# Nanobody mutations against a Sel1 repeat protein

The target is a Sel1 repeat family protein from Alphaproteobacteria.

Target sequence: MFQGQLNFDDVTTAEQGANGDVLFELGMLYASGRDGVVDLIAAHKWFNLAALKGRVDAIAMRREIAEQMSDGDIAAAQREARAWMTAR

Starting nanobody, numbered sequentially: EVQLLESGGGEVQPGGSLRLSCAASGFTLSSYTMSWYRQAPGKQREWVSVIFSGGITYYAESVKGRFTISRDNAKNTLYLQMSSLRAEDTAVYYCVRAEKLDPDSPSHVGLYWGQGTLVTVKP

Here is the predicted structure of the unmutated complex.
């Protein structure tokens, strides 16, 4: 059960798994409200990273949720995606 | 005033079908991300399905292939078509709209819940 909380081991395993597909599922976790709260900054971040790993559907999902985000939120999501990649 | 009015719940035999409806008023349904959740007795609320404003849909693994979320924009109504129903599908089903809680910090979006409609799958 996902509650929007992923421990470090879960994120690491997801990152090493099906690459773009697993990152897409993380984006959907945060976009869907599965744990009772939607986190569009996190969703955008994971869709961005999923697209970079070859999950082309993530481009459409990123665009879809971006329509509900301010430019500042999108910039924050882009910074978080970059920070994630740099910390690897 | 925003309202979500669910209907279509009831008793059904295993393997049966039901269609849940959620009539929305006070807003344009197609402009929001809309979801179905359910809560079985003694359990936490469980996400079932979502339809995004652009029409993309997504499903929980437990209902994939059996449930279909849809909407009728002319009637401002959200639907959940349920088929191949099982005992574990017994729950109160909720129509849910995504809702911005803080316009200055929109990273978290809350949920606006309907009253729910009971679905009982008899043994």
């Amino acid at each position: 059960m996902f509650q929007g909380q992923l421990n470090f081991d879960d994120v690491t395993t997801a990152e090493q798994g099906a690459n773009g597909d697993v990152l897409f599922e993380l984006g959907m976790l945060y976009a869907s409200g599965r744990d009772g709260v939607v986190d569009l900054i996190a969703a955008h971040k994971w869709f961005n990273l999923a697209a970079l790993k070859g999950r082309v559907d993530a481009i459409a999902m990123r665009r879809e949720i971006a329509e509900q985000m301010s430019d500042g939120d999108i910039a924050a999501a882009q910074r978080e995606a970059r920070a994630w990649m740099t910390a690897r | 005033e925003v309202q979500l009015l669910e209907s279509g719940g009831g008793e059904v035999q295993p393997g049966g079908s039901l269609r849940l409806s959620c009539a929305a008023s006070g807003f344009t349904l197609s402009s929001y991300t809309m979801s179905w959740y359910r809560q079985a007795p003694g359990k936490q609320r469980e996400w079932v399905s979502v339809i995004f404003s652009g029409g993309i849909t997504y499903y929980a693994e437990s209902v994939k292939g059996r449930f279909t979320i849809s909407r009728d924009n002319a009637k401002n109504t959200l639907y959940l078509q349920m088929s191949s129903l099982r005992a574990e599908d017994t729950a109160v089903y909720y129509c849910v709209r995504a809702e911005k809680l803080d316009p200055d910090s929109p990273s978290h979006v809350g949920l606006y819940w309907g009253q729910g409609t009971l679905v009982t799958v008899k043994p």

All structures and changes in binding described here are computed, and none has been confirmed by measurement.

## D102G and H108R

The starting nanobody has no reliably modelled contacts, so what happens when its CDR3 trades Asp102 for glycine and His108 for arginine?

The pair is expected to enhance affinity, and both mutations are carried forward. Arg108 rests against target Val37 and Asp39, while Gly102 makes no stable contact. A positive side chain may suit the acidic Asp39, though either mutation could be responsible.

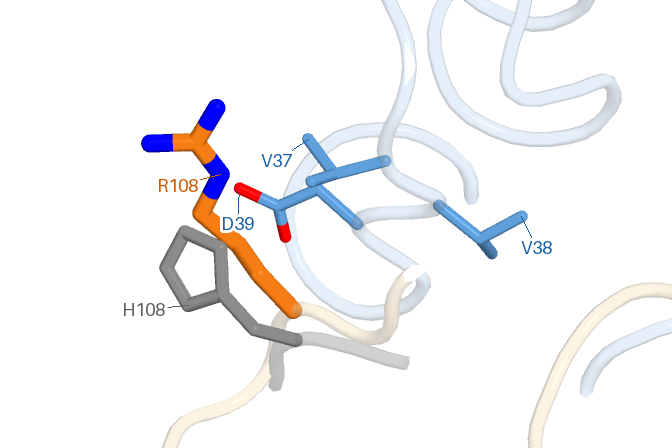
H108R beside target Val37, Val38 and Asp39, with the old side chain gray, the new one orange and target residues blue. In every panel, a dashed line is a polar contact in that particular model; the text counts only contacts that most of the models share.

## G55K and S107N

Gly55 in CDR2 grazes target Glu64, while Ser107 in CDR3 shares a backbone hydrogen bond with target Leu40 and touches Ile41. How do lysine and asparagine compare?

This design is predicted to bind more weakly than the best design so far. Lys55 still only grazes Glu64. Asn107 keeps the backbone bond but loses Ile41, which may account for the decline.

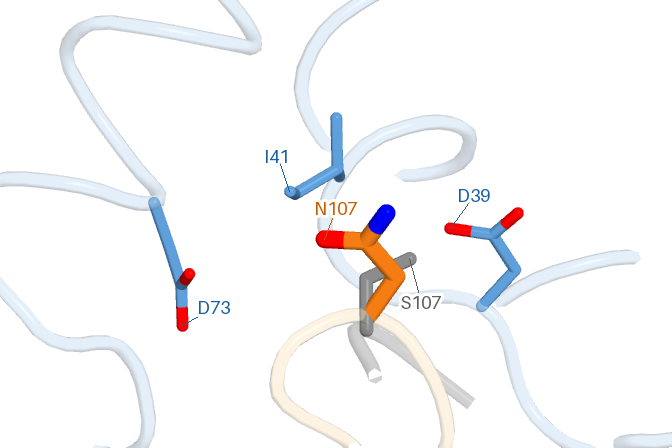
S107N near target Asp39, Ile41 and Asp73.

## I56N and R108Y

What if Ile56, which lies against target Ala60, Met61 and Glu64, becomes asparagine, and Arg108, against target Val37 and Asp39, becomes tyrosine?

The calculation strongly disfavors this design and cannot place it reliably. Losing a hydrophobic contact, a positive charge near Asp39, or both could be the cause.

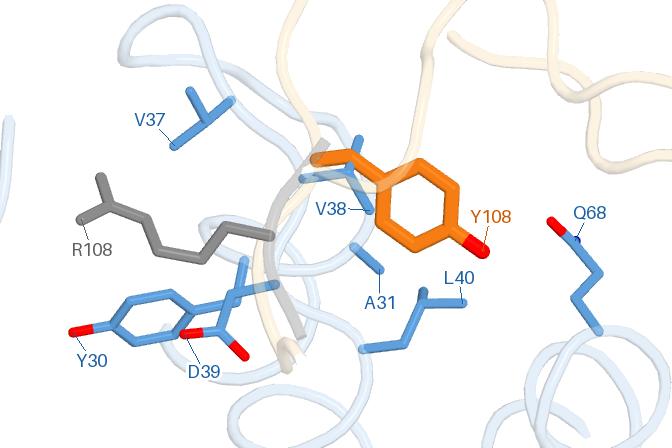
R108Y overlaid on the earlier pose, with target residues including Val37, Val38 and Asp39.

## F52Y and Y58A

In CDR2, Phe52 contacts target Met28, Ala31, Met61 and Glu64. Tyr58 covers target Phe24, Glu25 and Met28 and hydrogen-bonds to Glu25. What do tyrosine at 52 and alanine at 58 do?

They are expected to reduce affinity greatly, and no dependable pose emerges. Alanine removes a ring and its hydrogen bond, while the added hydroxyl at 52 may fit poorly among methionines.

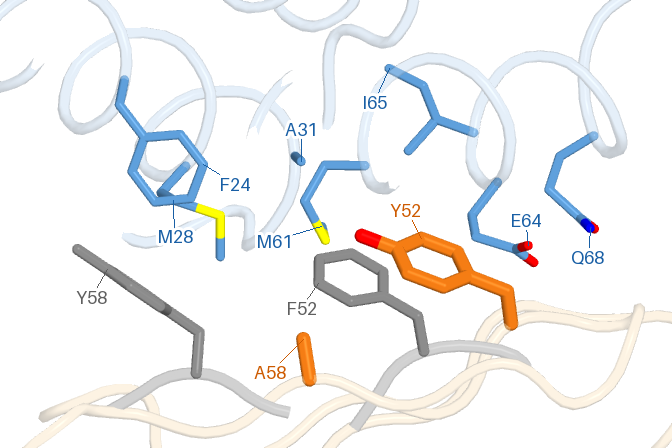
F52Y and Y58A with target residues including Phe24, Met28 and Met61.

## I56N and G110Y

Ile56 meets target Ala60, Met61 and Glu64, and Gly110 brushes target Gly36 and Val37. How does the binder fare with asparagine and tyrosine there?

It is predicted to bind much more weakly, with its placement uncertain. Asparagine may be too polar for its patch, and tyrosine may crowd the target loop.

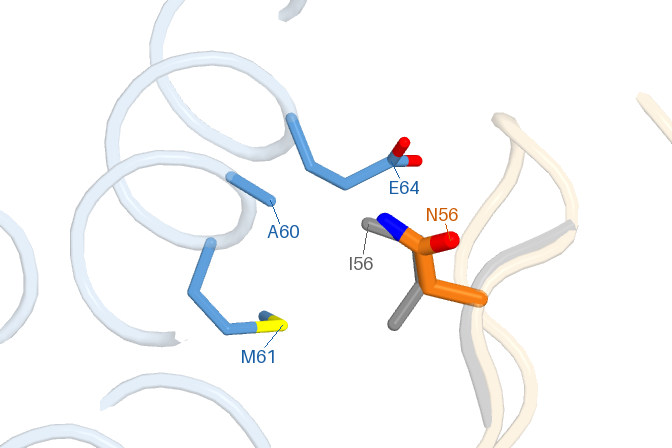
I56N overlaid on the earlier pose, beside target Ala60, Met61 and Glu64.

## Y58K and L111T

What follows when lysine replaces Tyr58, on target Phe24, Glu25 and Met28, and threonine replaces Leu111, on target Gly33 and Gly36?

The pair is predicted to be very harmful and leaves the interface unresolved. Lysine could attract Glu25, but it probably cannot replace a broad ring, and threonine offers less nonpolar surface than leucine.

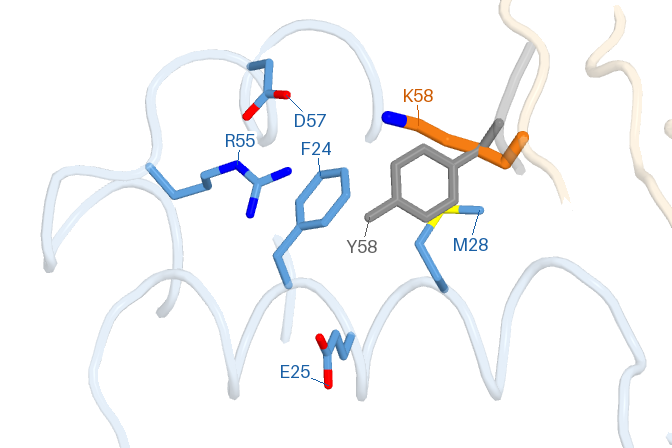
Y58K with target residues including Phe24, Glu25 and Met28.

## S53Y and R108F

The backbone of Ser53 hydrogen-bonds to target Glu64, and Arg108 touches target Val37 and Asp39. What is the effect of making both aromatic?

The calculation disfavors the change and gives no trustworthy pose. Removing the charge near Asp39 is again a possible cause, as is the ring at 53.

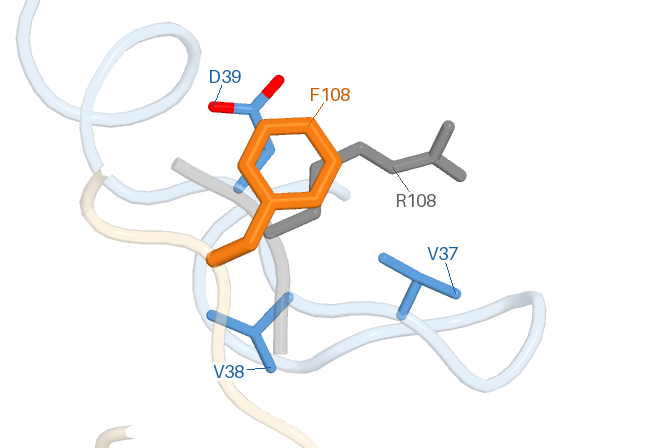
R108F beside target Val37, Val38 and Asp39.

## S35R and S107D

Ser35 in CDR1 just reaches target Ser32, while Ser107 engages target Leu40 and Ile41. What if they become arginine and aspartate?

These mutations are expected to reduce affinity. Arg35 bonds to the backbone of target Ala31 and Ser32, and binder Trp47 gains a bond to that of Ser32. Asp107, however, only skims target Val38, so losing Leu40 and Ile41 may outweigh the gains.

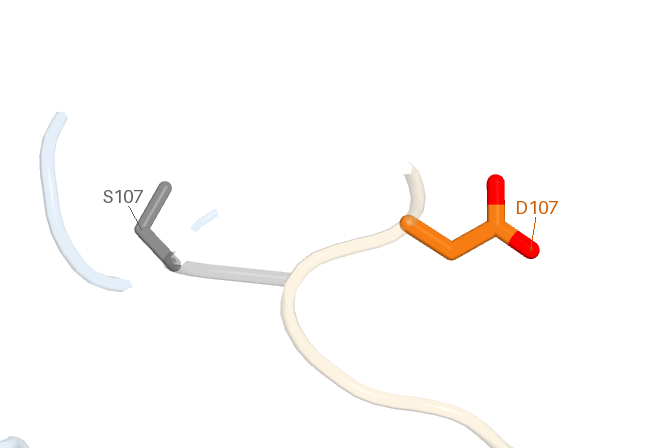
S107D, with the old binder overlaid on the new pose and no target residue close enough to draw.

## G54S and R108I

How do serine at Gly54, whose backbone bonds to target Glu64, and isoleucine at Arg108, beside target Val37 and Asp39, affect the design?

Much weaker binding is predicted, without a settled pose. Glycine may permit a turn that serine strains, and isoleucine cannot complement the charge of Asp39.

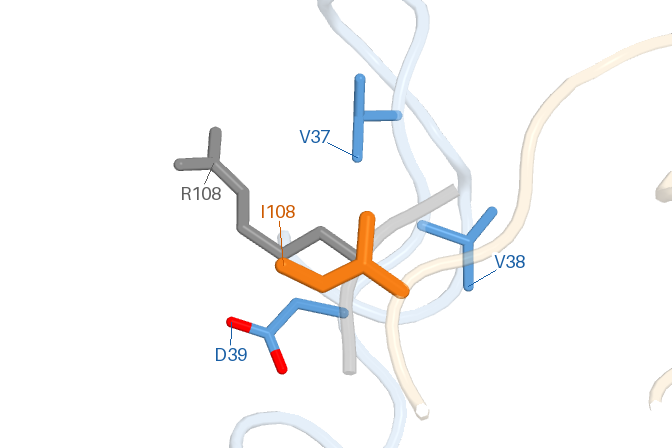
R108I beside target Val37, Val38 and Asp39.

## F52H and I56N

Phe52 and Ile56 both lean on target Met61 and Glu64. What happens with histidine and asparagine in their places?

The calculation strongly disfavors the pair, and the new contacts cannot be assigned. Both replacements are more polar, which probably suits the surface around Met61 poorly.

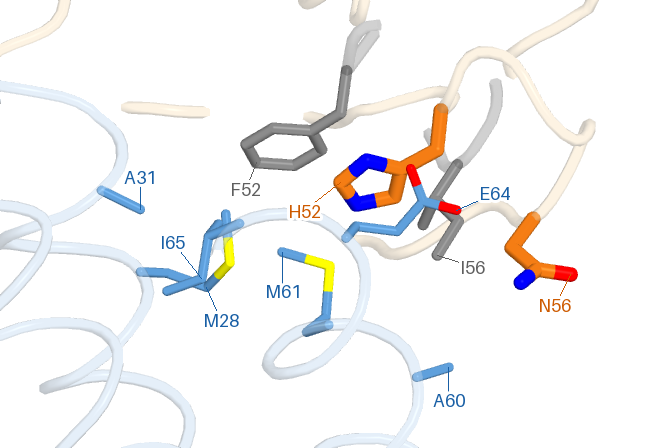
F52H and I56N with target residues including Met28, Met61 and Glu64.

## T33P and V109F

Thr33 in CDR1 hydrogen-bonds to target Gln68, and Val109 lies against target Val38, pairing with its backbone. What do proline and phenylalanine bring?

Together they are predicted to be harmful. Phe109 keeps Val38 and reaches target Leu40, and binder Ser107 gains a bond to target Asp73. Pro33 loses the Gln68 bond, which may cost more than these contacts repay.

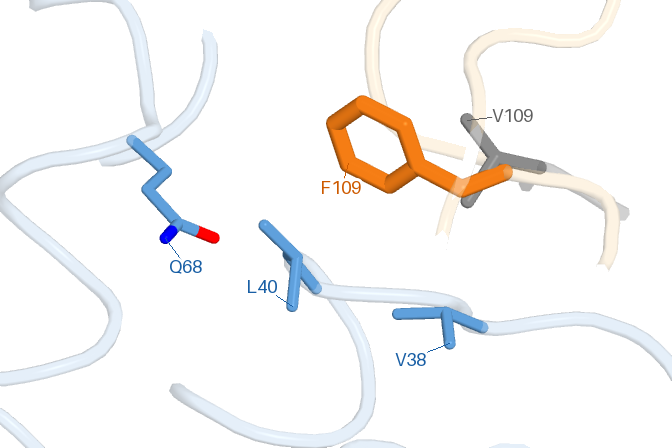
V109F beside target Val38, Leu40 and Gln68.

## R108K and V109Y

What if Arg108, on target Val37 and Asp39, becomes lysine while Val109, on target Val38, becomes tyrosine?

This design is predicted to bind more tightly and becomes the best design so far. Lys108 forms a salt bridge with Asp39, Tyr109 keeps Val38 and adds target Leu40, and binder Ser107 bonds to target Asp73. Any of these could contribute.

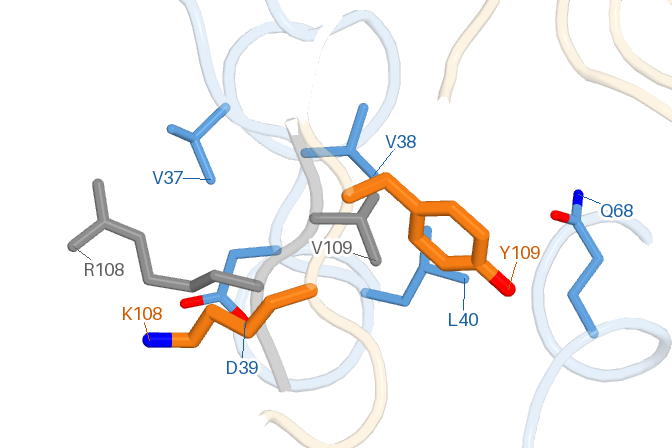
R108K and V109Y with target residues including Val38, Asp39 and Leu40.

## G55V and Y58I

Gly55 lightly touches target Glu64, and Tyr58 spans target Phe24, Glu25 and Met28. How do two branched hydrophobic residues compare?

They are expected to reduce affinity sharply. Ile58 retains only Met28. Val55 gains a backbone bond to Glu64, but binder Ser53 loses its bonds there and Phe52 loses Met28. Removing the ring or the glycine may shift how CDR2 sits.

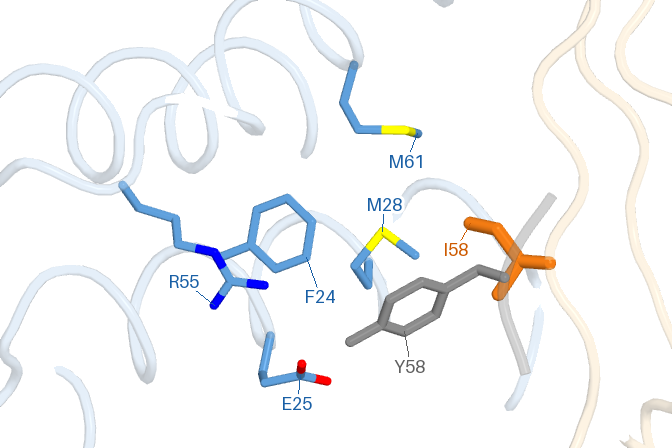
Y58I with target residues including Phe24, Glu25 and Met28.

## S53R and Y109V

Ser53 bonds to target Glu64 through backbone and side chain, and Tyr109 touches target Val38 and Leu40. What comes of arginine at 53 and a return to valine at 109?

The calculation strongly favors this design, and both mutations are carried forward. Arg53 keeps the backbone bond and reaches target Gln68. Val109 gives up Leu40, which binder Lys100 now touches, and framework Tyr37 engages target Arg34. These gains may outweigh the loss of the Lys108 salt bridge, though neither mutation can be credited alone.

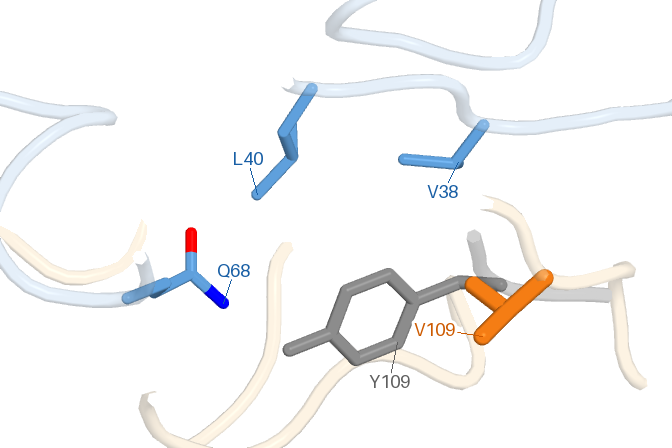
Y109V beside target Val38, Leu40 and Gln68.

## F52N and V109L

What happens when Phe52, amid target Met28, Ala31, Met61 and Glu64, becomes asparagine and Val109, on target Val38, becomes leucine?

The pair is predicted to be very harmful, with no reliable arrangement of the complex. Since leucine is a conservative change, losing the aromatic ring seems the likelier cause.

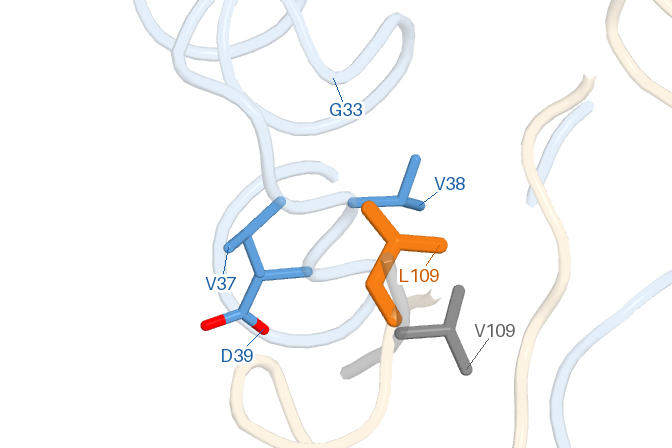
V109L overlaid on the earlier pose, near target Gly33, Val37, Val38 and Asp39.

## T33L and V109Y

Thr33 now only brushes target Ala31 and Gln68, while Val109 pairs with target Val38. How do leucine and tyrosine fare here?

The design is predicted to bind far more weakly. Leu33 makes only glancing contacts. Tyr109 regains target Leu40, while binder Lys100 loses both Leu40 and a bond to Gln68. Tyrosine may compete with Lys100, although Leu33 could also be responsible.

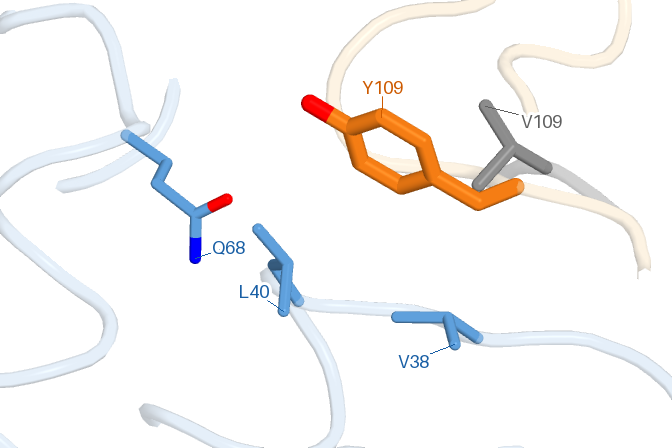
V109Y beside target Val38, Leu40 and Gln68.

## K100R and K108R

Lys100 touches target Leu40 and hydrogen-bonds with Gln68, and Lys108 rests on target Val37 and Asp39. What if both become arginine?

The exchange is expected to reduce affinity greatly. Arg108 forms a salt bridge with Asp39, but Arg100 holds no stable contact and binder Pro103 loses target Met69. Position 100 probably depends on the shape of lysine, since the charge is unchanged.

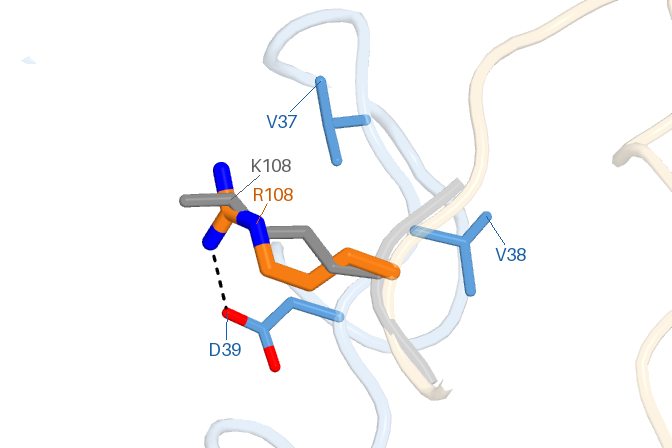
K108R beside target Val37, Val38 and Asp39.

## G102E and L111T

Gly102 skims target Gln68, and Leu111 covers target Gly33 and Gly36. What do glutamate and threonine do in their places?

They are strongly disfavored by the calculation. Glu102 finds no lasting partner, Thr111 keeps only Gly36, and binder Lys100 loses Gln68. Replacing glycine may reshape CDR3, and threonine may be too short to span both target glycines.

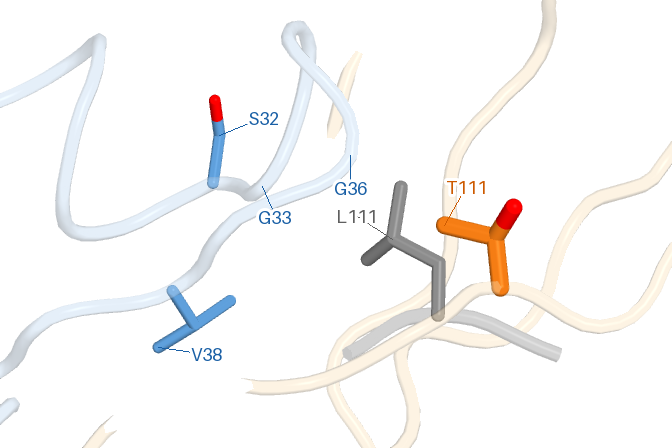
L111T near target Ser32, Gly33, Gly36 and Val38.

## S53R, D102G and H108K together

The best design overall differs from the start by these three mutations. It has a confidently modelled interface and is predicted to bind far more tightly.

Final sequence: EVQLLESGGGEVQPGGSLRLSCAASGFTLSSYTMSWYRQAPGKQREWVSVIFRGGITYYAESVKGRFTISRDNAKNTLYLQMSSLRAEDTAVYYCVRAEKLGPDSPSKVGLYWGQGTLVTVKP

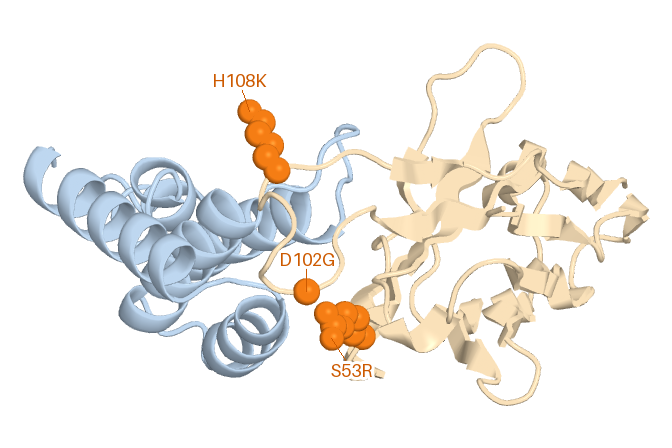
The final complex, with the target pale blue, the binder pale orange and side chains that differ from the start as orange spheres.

## What this target wants

On the target's helices, the predictions favor a hydrophobic CDR2, with Phe52 and Ile56 around target Met61 and Tyr58 offering a ring to target Phe24 and Met28 and a hydrogen bond to Glu25. Binder Arg53 and Gly54 present their backbones to target Glu64.

Along the target's loop, they favor a CDR3 whose Ser107 and Val109 pair with the backbone of target Leu40 and Val38. It also has a positive residue at 108 beside target Asp39 and Leu111 over the target's glycines. Binder Lys100 links target Leu40 and Gln68, perhaps helped by the flexible Gly102.

The predictions disfavor designs with more polar residues at 52 or 56, no ring at 58, an uncharged residue at 108, or replacements at 100, 107 or 111. Bulk at 109 appears to depend on its surroundings. Because the mutations come in pairs, these preferences are inferences, but an added hydrogen bond or salt bridge is not by itself enough for the calculation to favor a design.